# Fitting a nanobody to a thioredoxin domain

How can a small binder grip a surface where greasy side chains sit among polar and charged ones? Covering the greasy groups sheds water favorably, but burying a polar group without a partner carries a cost. That is the problem at this patch of loops, strands and helix on a thioredoxin domain-containing protein from a Flavobacteriales bacterium.

Target sequence: MNDRKTHPKLNYINIFLVTLHMGLPIITKIENRKQFQQYLETNPGVFVVKFGAPWCAPCKVIEDKVHDYFDAMPDNVQCANINIDECLDVYGFLKTKKMIKGIPALLAYFQGNEHYIPDEFIDGTKDEDLKHFFTAVLEEAQG

Starting nanobody: QVQLQESGGGLVQPGGSLRLSCAASGTIFKFRVAGWYRQAPGKERELVASINRRGITSYAESVEGRFTISRDNVKNTLYLQMNSLKPEDTAMYYCRDSRVTSWGQGTQVTVSS

Predicted complex (target, then binder):
Amino acid sequence: MNDRKTHPKLNYINIFLVTLHMGLPIITKIENRKQFQQYLETNPGVFVVKFGAPWCAPCKVIEDKVHDYFDAMPDNVQCANINIDECLDVYGFLKTKKMIKGIPALLAYFQGNEHYIPDEFIDGTKDEDLKHFFTAVLEEAQG
Amino acid sequence: QVQLQESGGGLVQPGGSLRLSCAASGTIFKFRVAGWYRQAPGKERELVASINRRGITSYAESVEGRFTISRDNVKNTLYLQMNSLKPEDTAMYYCRDSRVTSWGQGTQVTVSS
């Protein structure tokens, strides 16, 4: 059941440089675009949102890895793990604007960015893309 | 603090074109999520176009197809190419980056016959 010990998750030096702590509670629902905008406006440093779904097989491929990354984030990174079936307004808007092509997707908004174009984004399941994405998030969060 | 300087505005006839430029002061500047805004007299400032570090763009519906935002990473400059200009495009134009909270003086665009 616990795959973290057998994963090549976080197989890199940069994770041990991050202070391990609980961080902010992970957001699991964003009701509409107004609430999404509020998260951008109150961004403590970086706002990271993952879009996925329980029926999405590629989402399962990265589920544990993203969970580990989220758990390692400092207190000024607000993470969200969103099921698109429960977030149709925000997901539909971002897809119409071509910020997202499908799931799984990860978007990062740096503090000061209060509009829908993300500072960083990835889709797909490649470990190198995940590493680059979360490295950029940590670099921004550290200041 | 980084300051942004807008230029390239002017008086142009309907159907004409202008290219706005946004230069940054300071020793280290890299545009992150940057955009062009405009404000006509008596109206609120509105986002016209935006671009992120990967070159992904977005436009207000009123300018889509006529305006193009771009960036030059070597010159570290943001541009707005405005084609097929209309009188309703008349406004003071400002650039902004997500890390900059102040507004510059802007550059006036006037479209009139």
């Amino acid at each position: 059941m616990n795959d973290r010990k057998t994963h090549p998750k976080l197989n890199y030096i940069n994770i041990f440089l991050v202070t391990l702590h609980m961080g902010l509670p992970i957001i699991t629902k964003i009701e509409n675009r107004k609430q999404f905008q509020q998260y951008l406006e109150t961004n403590p440093g970086v706002f990271v949102v993952k879009f996925g779904a329980p029926w999405c097989a590629p989402c399962k491929v990265i589920e544990d890895k993203v969970h580990d990354y989220f758990d390692a984030m400092p207190d000024n990174v607000q993470c969200a793990n969103i099921n698109i079936d429960e977030c149709l307004d925000v997901y539909g808007f971002l897809k119409t604007k071509k910020m997202i092509k499908g799931i799984p997707a990860l978007l990062a908004y740096f503090q000061g960015n209060e509009h829908y174009i993300p500072d960083e984004f990835i889709d797909g399941t490649k470990d190198e893309d995940l590493k680059h994405f979360f490295t950029a998030v940590l670099e921004e969060a550290q200041g | 603090q980084v300051q942004l300087q807008e230029s390239g505005g002017g008086l142009v006839q309907p159907g004409g074109s202008l290219r706005l430029s946004c230069a940054a002061s300071g020793t280290i500047f890299k545009f992150r999520v940057a955009g062009w805004y405009r404000q006509a007299p008596g109206k609120e400032r509105e986002l016209v176009a935006s671009i992120n570090r990967r070159g992904i763009t977005s436009y207000a519906e009123s300018v889509e197809g006529r305006f193009t935002i771009s960036r030059d990473n070597v010159k570290n400059t943001l541009y707005l190419q405005m084609n097929s200009l209309k009188p309703e495009d008349t406004a003071m134009y400002y650039c902004r980056d997500s890390r900059v909270t102040s507004w510059g003086q802007g550059t006036q665009v006037t479209v009139s016959s």

All structures and effects on binding here are a model's estimates, not measurements. Residues are numbered sequentially along each chain, not by an antibody scheme, and the CDRs are the nanobody's binding loops. Each candidate is compared with the working design, the best so far. Initially that is the starting nanobody, which the model cannot place reliably on the target.

## Candidate 1

Does predicted binding go up, go down or stay flat after Arg54→Leu?

Down. This CDR2 mutation trades a positive charge for a greasy branch. Neither version docks convincingly, so contacts cannot explain the drop, and Arg54 stays.

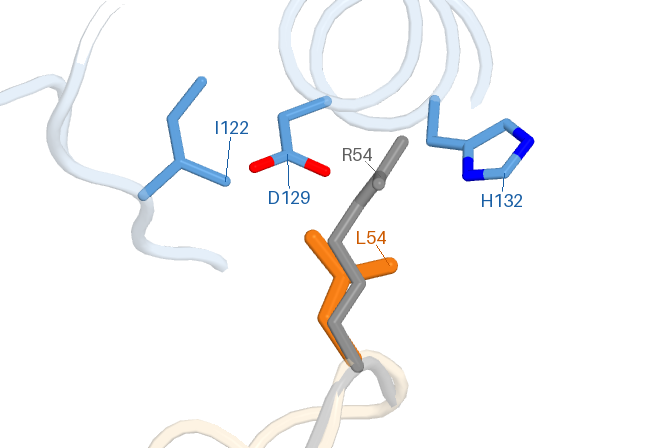
Arg54→Leu near the target's Ile122, Asp129 and His132, with the binders overlaid, the old side chain gray, the new one orange and target residues blue. Throughout, dashed lines are the polar contacts of just the one model drawn; some don't hold up in repeat predictions, and the text doesn't count them.

## Candidate 2

With Val33→Ile + Arg53→Glu, is the binder expected to become less sticky?

Yes, less sticky. CDR1 gains a little bulk and a charge in CDR2 is reversed. The placement remains uncertain, so neither mutation can be blamed, and both are dropped.

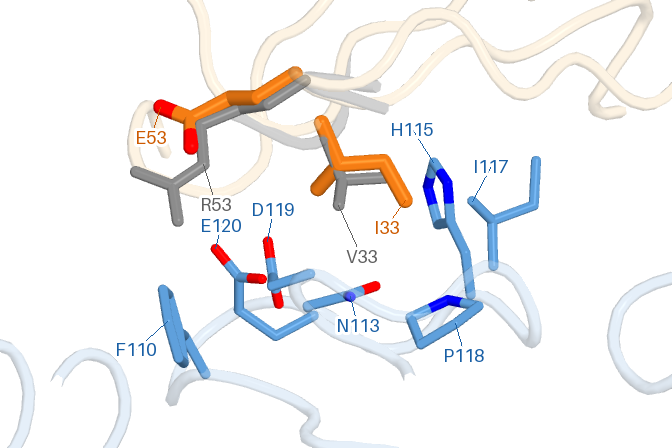
Val33→Ile + Arg53→Glu with the target's Ile117, Asp119 and Glu120.

## Candidate 3

Is Val33→Ser + Arg54→Trp a good or bad idea for predicted binding?

A bad idea, as predicted binding drops. A small hydroxyl in CDR1 and a large ring in CDR2 yield no dependable complex to interpret. The starting nanobody stays.

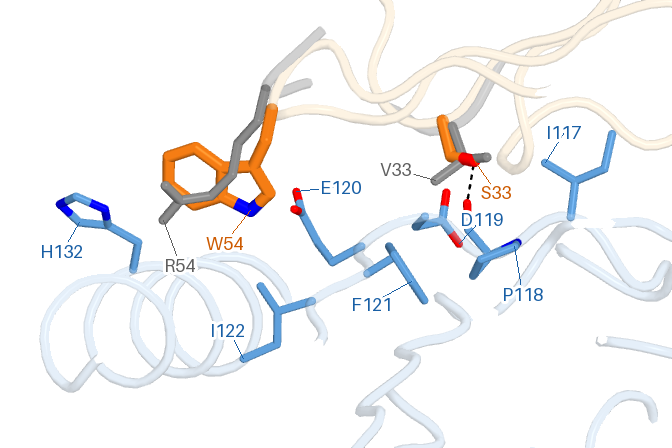
Val33→Ser + Arg54→Trp, binders overlaid, near the target's Ile117, Glu120 and Phe121.

## Candidate 4

How should Arg32→Asn + Arg53→Val rank against the working design in predicted binding?

Below it. The pair removes positive charge from CDR1 and CDR2, but without a settled orientation the cause is unclear. Both arginines remain.

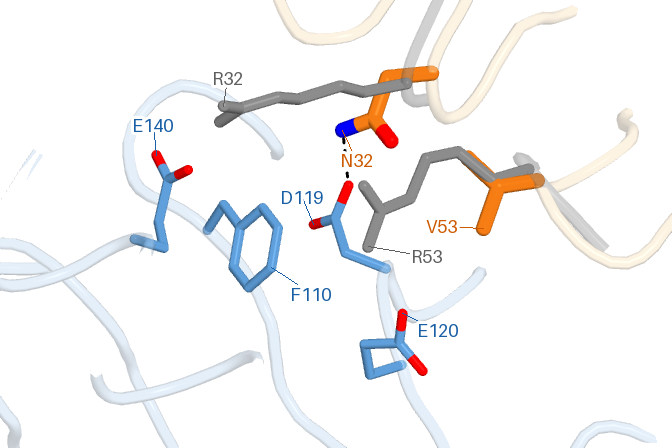
Arg32→Asn + Arg53→Val with the target's Phe110, Glu120 and Glu140.

## Candidate 5

Up, down or flat: where does modelled binding go after Val33→Ile + Thr57→Ser?

Down. Even these conservative mutations, adding a carbon in CDR1 and removing one in CDR2, are rejected. There are still no trustworthy contacts to say why.

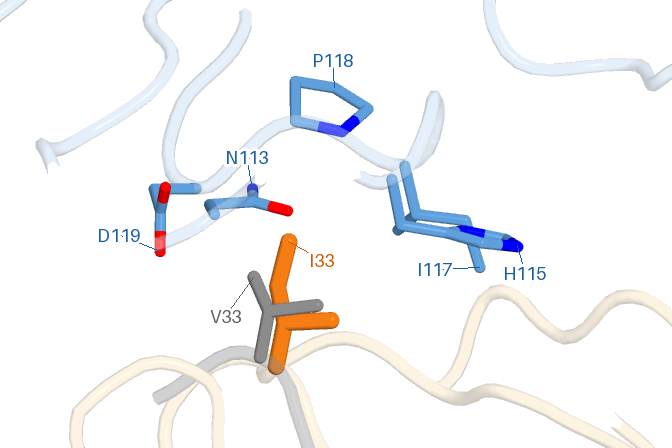
Val33→Ile near the target's Asn113, Ile117 and Asp119.

## Candidate 6

Does Ser50→Gly + Ser98→Asn make the binder less sticky in the prediction?

Yes, it does. CDR2 loses a side chain and CDR3 gains an amide, while the docking stays unresolved. Neither mutation is kept.

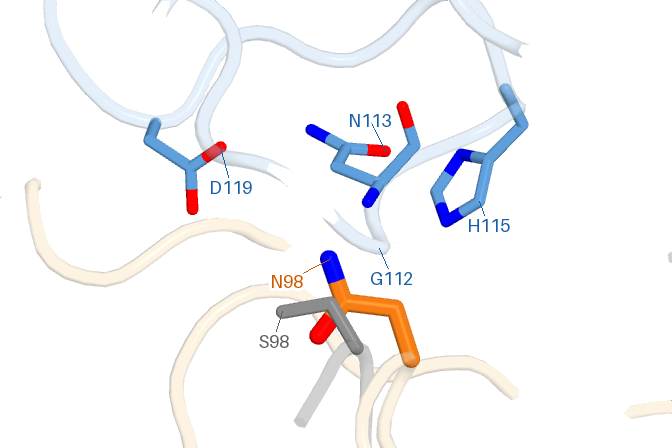
Ser98→Asn beside the target's Gly112, Asn113 and His115.

## Candidate 7

Good idea or bad idea for binding: Ser50→Ile?

A good idea, with a large rise in predicted affinity. The model now places the binder with confidence, and Ile50 in CDR2 rests against the target's His115 and Ile117. A branched hydrocarbon probably covers this ring and greasy side chain in a way that small, polar serine cannot. This candidate becomes the working design.

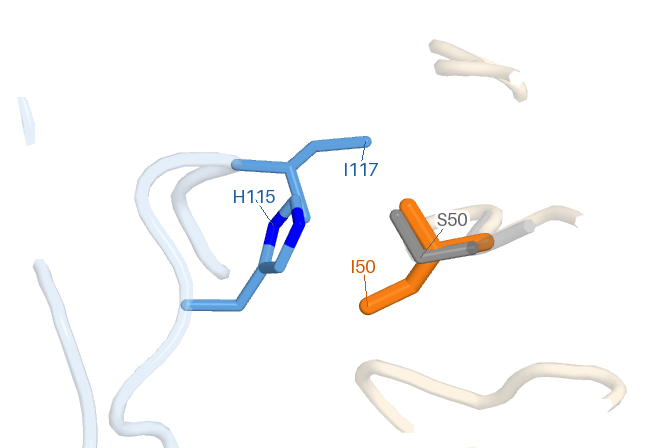
Ser50→Ile with the target's His115 and Ile117.

## Candidate 8

Where does Asn52→Tyr rank against the working design in computed binding?

Far below it. Asn52 in CDR2 lies against the target's Ile117 and hydrogen-bonds to the backbone of its Pro118. With tyrosine, the binder no longer has a reliable placement. The ring is probably too bulky to reproduce that close polar fit, so Asn52 stays.

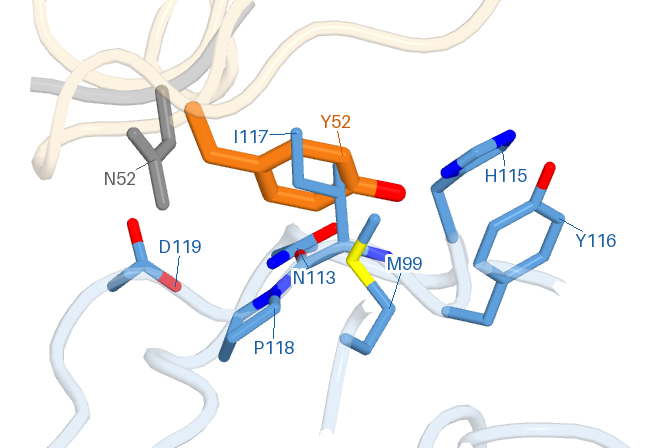
Asn52→Tyr overlaid near the target's Tyr116, Ile117 and Pro118.

## Candidate 9

After Arg32→Met + Arg53→Thr, is predicted binding up, down or flat?

Sharply down. The binder's Arg32 touches the target's Phe110 and forms a salt bridge with its Glu140, while the binder's Arg53 pairs with the target's Glu120. The neutral replacements leave the docking uncertain. Losing both charges near this acidic surface may be the cause, though their effects cannot be separated. The arginines stay.

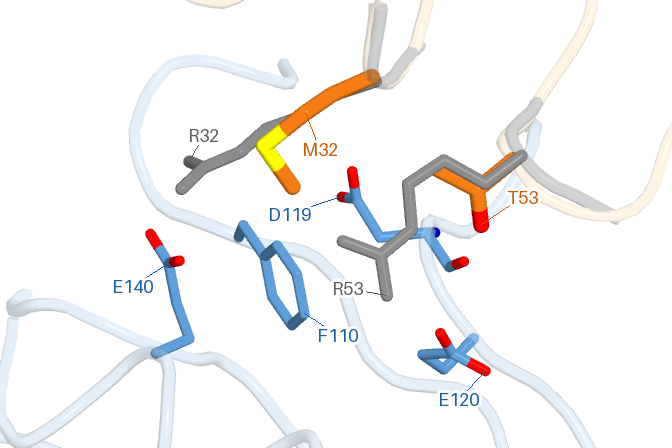
Arg32→Met + Arg53→Thr overlaid near the target's Phe110, Glu120 and Glu140.

## Candidate 10

Is the binder predicted to be less sticky with Ile56→Met + Val100→Thr?

No, much stickier. In CDR2, Met56 keeps isoleucine's contacts with the target's Met99, Ile117 and Phe121 and also reaches its Pro118. The binder's Val33 now meets the target's Ile117 too. Position 100 in CDR3 makes no lasting contact before or after.

Flexible methionine plausibly fits this greasy patch better, but the gain belongs to the pair. Both mutations enter the working design.

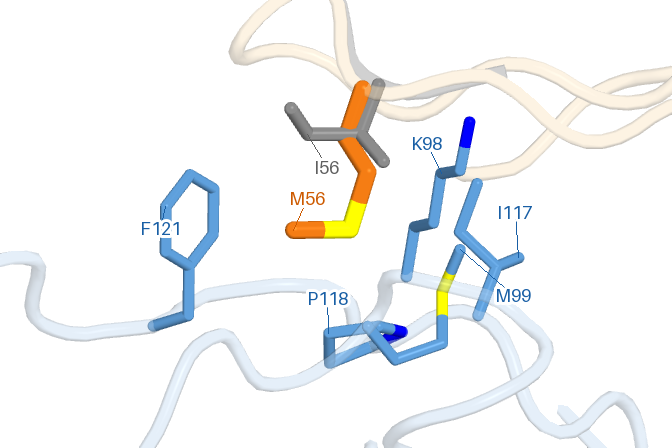
Ile56→Met with the target's Met99, Ile117, Pro118 and Phe121.

## Candidate 11

For modelled binding, is Arg32→Tyr + Ile51→Thr a good idea or a bad one?

A good one, as predicted affinity rises. Tyr32 keeps the contact with the target's Phe110, and Arg99 in the binder's CDR3 takes over the salt bridge to the target's Glu140. The binder's Arg53 lets go of the target's Glu120. Position 51 in CDR2 only grazes the target's Ile117 either way.

The aromatic ring may suit its neighbor while another arginine satisfies the acid, though neither mutation is tested alone. Both are carried forward.

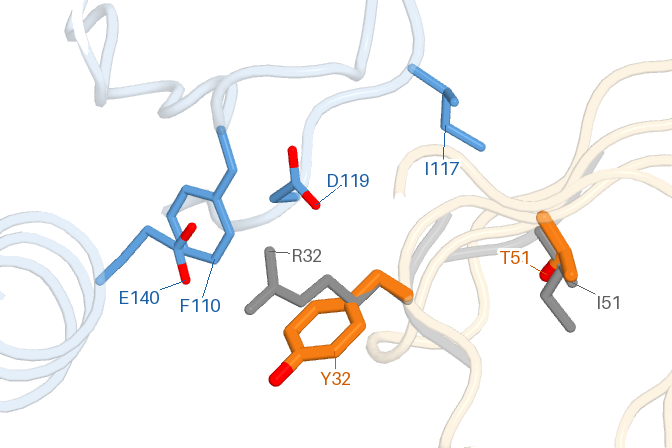
Arg32→Tyr + Ile51→Thr with the target's Phe110, Ile117 and Glu140.

## Candidate 12

How does Tyr32→Leu + Arg54→Gln compare with the working design in predicted binding?

About level. Leu32 only brushes the target's Phe110, Asp119 and Glu140. Gln54 keeps arginine's packing against the target's Glu120 and Phe121, and its hydrogen bond to the Phe121 backbone. It gives up the salt bridge to Glu120, but the binder's Arg53 regains one, perhaps compensating. The working design is unchanged.

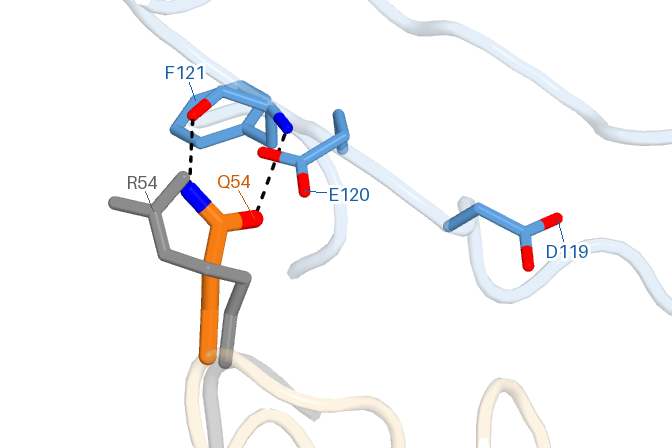
Arg54→Gln with the target's Asp119, Glu120 and Phe121.

## Candidate 13

Does computed binding rise, fall or hold after Asn52→Ser + Ser98→Tyr?

It falls steeply. Ser52 still touches the target's Ile117 but loses the hydrogen bond to the Pro118 backbone. Tyr98 keeps serine's contact with the target's Asn113, reaches its Gly112 and hydrogen-bonds to its Asp119. Meanwhile the binder's Arg99 parts from the target's Glu140.

The new contacts apparently cannot repay the lost ones. Either mutation could be responsible, and both are discarded.

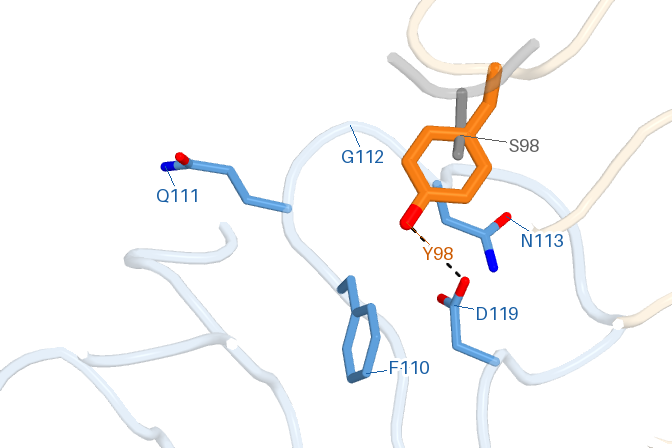
Ser98→Tyr with the target's Gly112, Asn113 and Asp119.

## Candidate 14

With Ile50→Val + Thr51→Val, does the model expect a less sticky binder?

Yes, less sticky. Val50 still meets the target's His115 and Ile117, while Val51 loses threonine's faint touch on Ile117. Being a carbon shorter than isoleucine, Val50 may cover the patch less fully, but the lost hydroxyl at 51 could also matter. Ile50 and Thr51 stay.

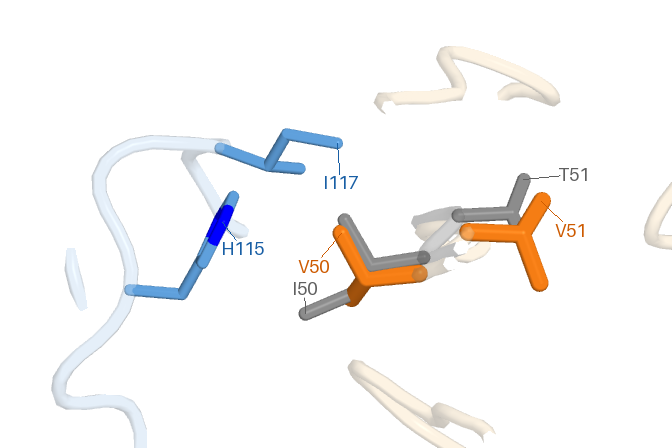
Ile50→Val + Thr51→Val with the target's His115 and Ile117.

## Candidate 15

Is Phe31→Tyr a good or bad idea for predicted binding?

Neither, really, as predicted binding holds steady. Phe31 in CDR1 has no stable contact, and tyrosine merely skims the target's Phe110 and Asp119. The binder's Tyr32 gains packing and a hydrogen bond with the target's Glu140, and its Arg53 leans on the target's Glu120. These additions seem to bring little net benefit, so Phe31 stays.

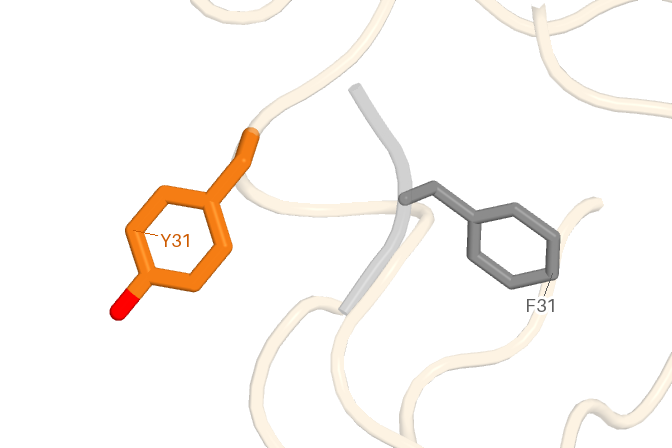
Phe31→Tyr, binders overlaid, with no target residue near enough to draw.

## Candidate 16

Where should Arg54→Gln alone rank against the working design in predicted binding?

Roughly level with it. Gln54 preserves the packing against the target's Glu120 and Phe121 and the bond to the Phe121 backbone, and a hydrogen bond to Glu120 replaces the salt bridge. This suggests that reach and hydrogen bonding matter more here than charge. With no clear gain, Arg54 stays.

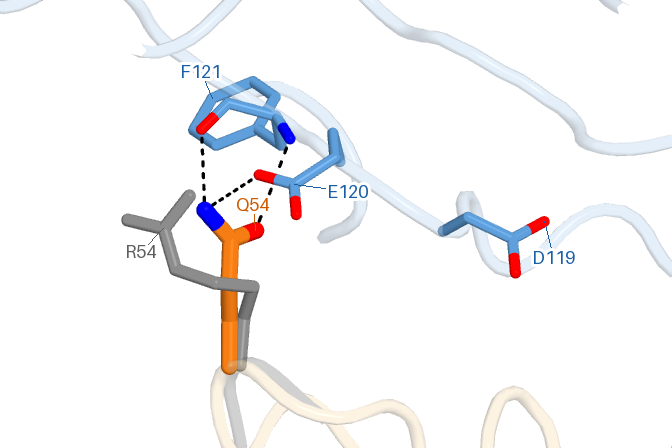
Arg54→Gln beside the target's Asp119, Glu120 and Phe121.

## What this target wants from a binder

The best design is candidate 11, which carries Arg32→Tyr + Ser50→Ile + Ile51→Thr + Ile56→Met + Val100→Thr. Its interface is modelled with confidence, and it is predicted to bind far better than the start.

Final nanobody: QVQLQESGGGLVQPGGSLRLSCAASGTIFKFYVAGWYRQAPGKERELVAITNRRGMTSYAESVEGRFTISRDNVKNTLYLQMNSLKPEDTAMYYCRDSRTTSWGQGTQVTVSS

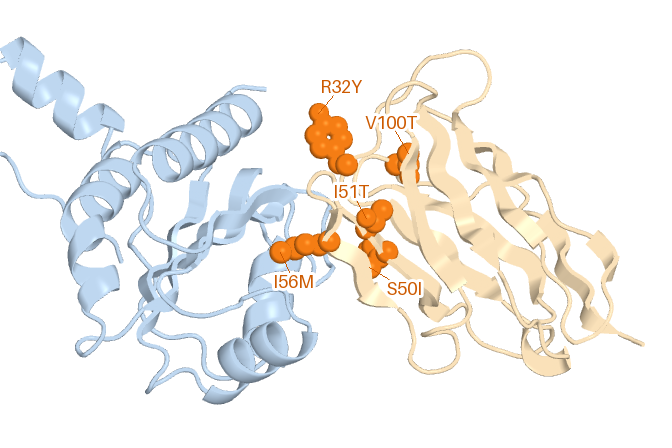
The final complex, with the target pale blue, the binder pale orange and the side chains that differ from the start as orange spheres.

The predictions favor a greasy core around the target's Ile117, built mainly from CDR2. Isoleucine at binder position 50 has the clearest support, and flexible methionine at 56 suits the neighboring patch. The binder's Val33 adds cover, while its framework Leu47 meets the target's His115.

Around that core, the model favors well-placed polar groups. Binder position 52 wants a compact asparagine that reaches the target's Pro118 backbone, and 54 wants a long hydrogen-bond donor, arginine or glutamine, for the target's Glu120 and Phe121. The binder's Ser58 hydrogen-bonds to the target's Tyr116, and its Ser98 lies against the target's Asn113. At binder position 32, tyrosine suits the target's Phe110, though leucine appears tolerable, with the binder's Arg99 supplying the charge for the target's Glu140.

The predictions argue against a bulky ring at binder position 52. On evidence from paired mutations, they also discourage shrinking 50 or 52, enlarging 98, and removing the arginines at 32 and 53 together. Extra contacts at the rim are not, by themselves, a reason to expect tighter binding.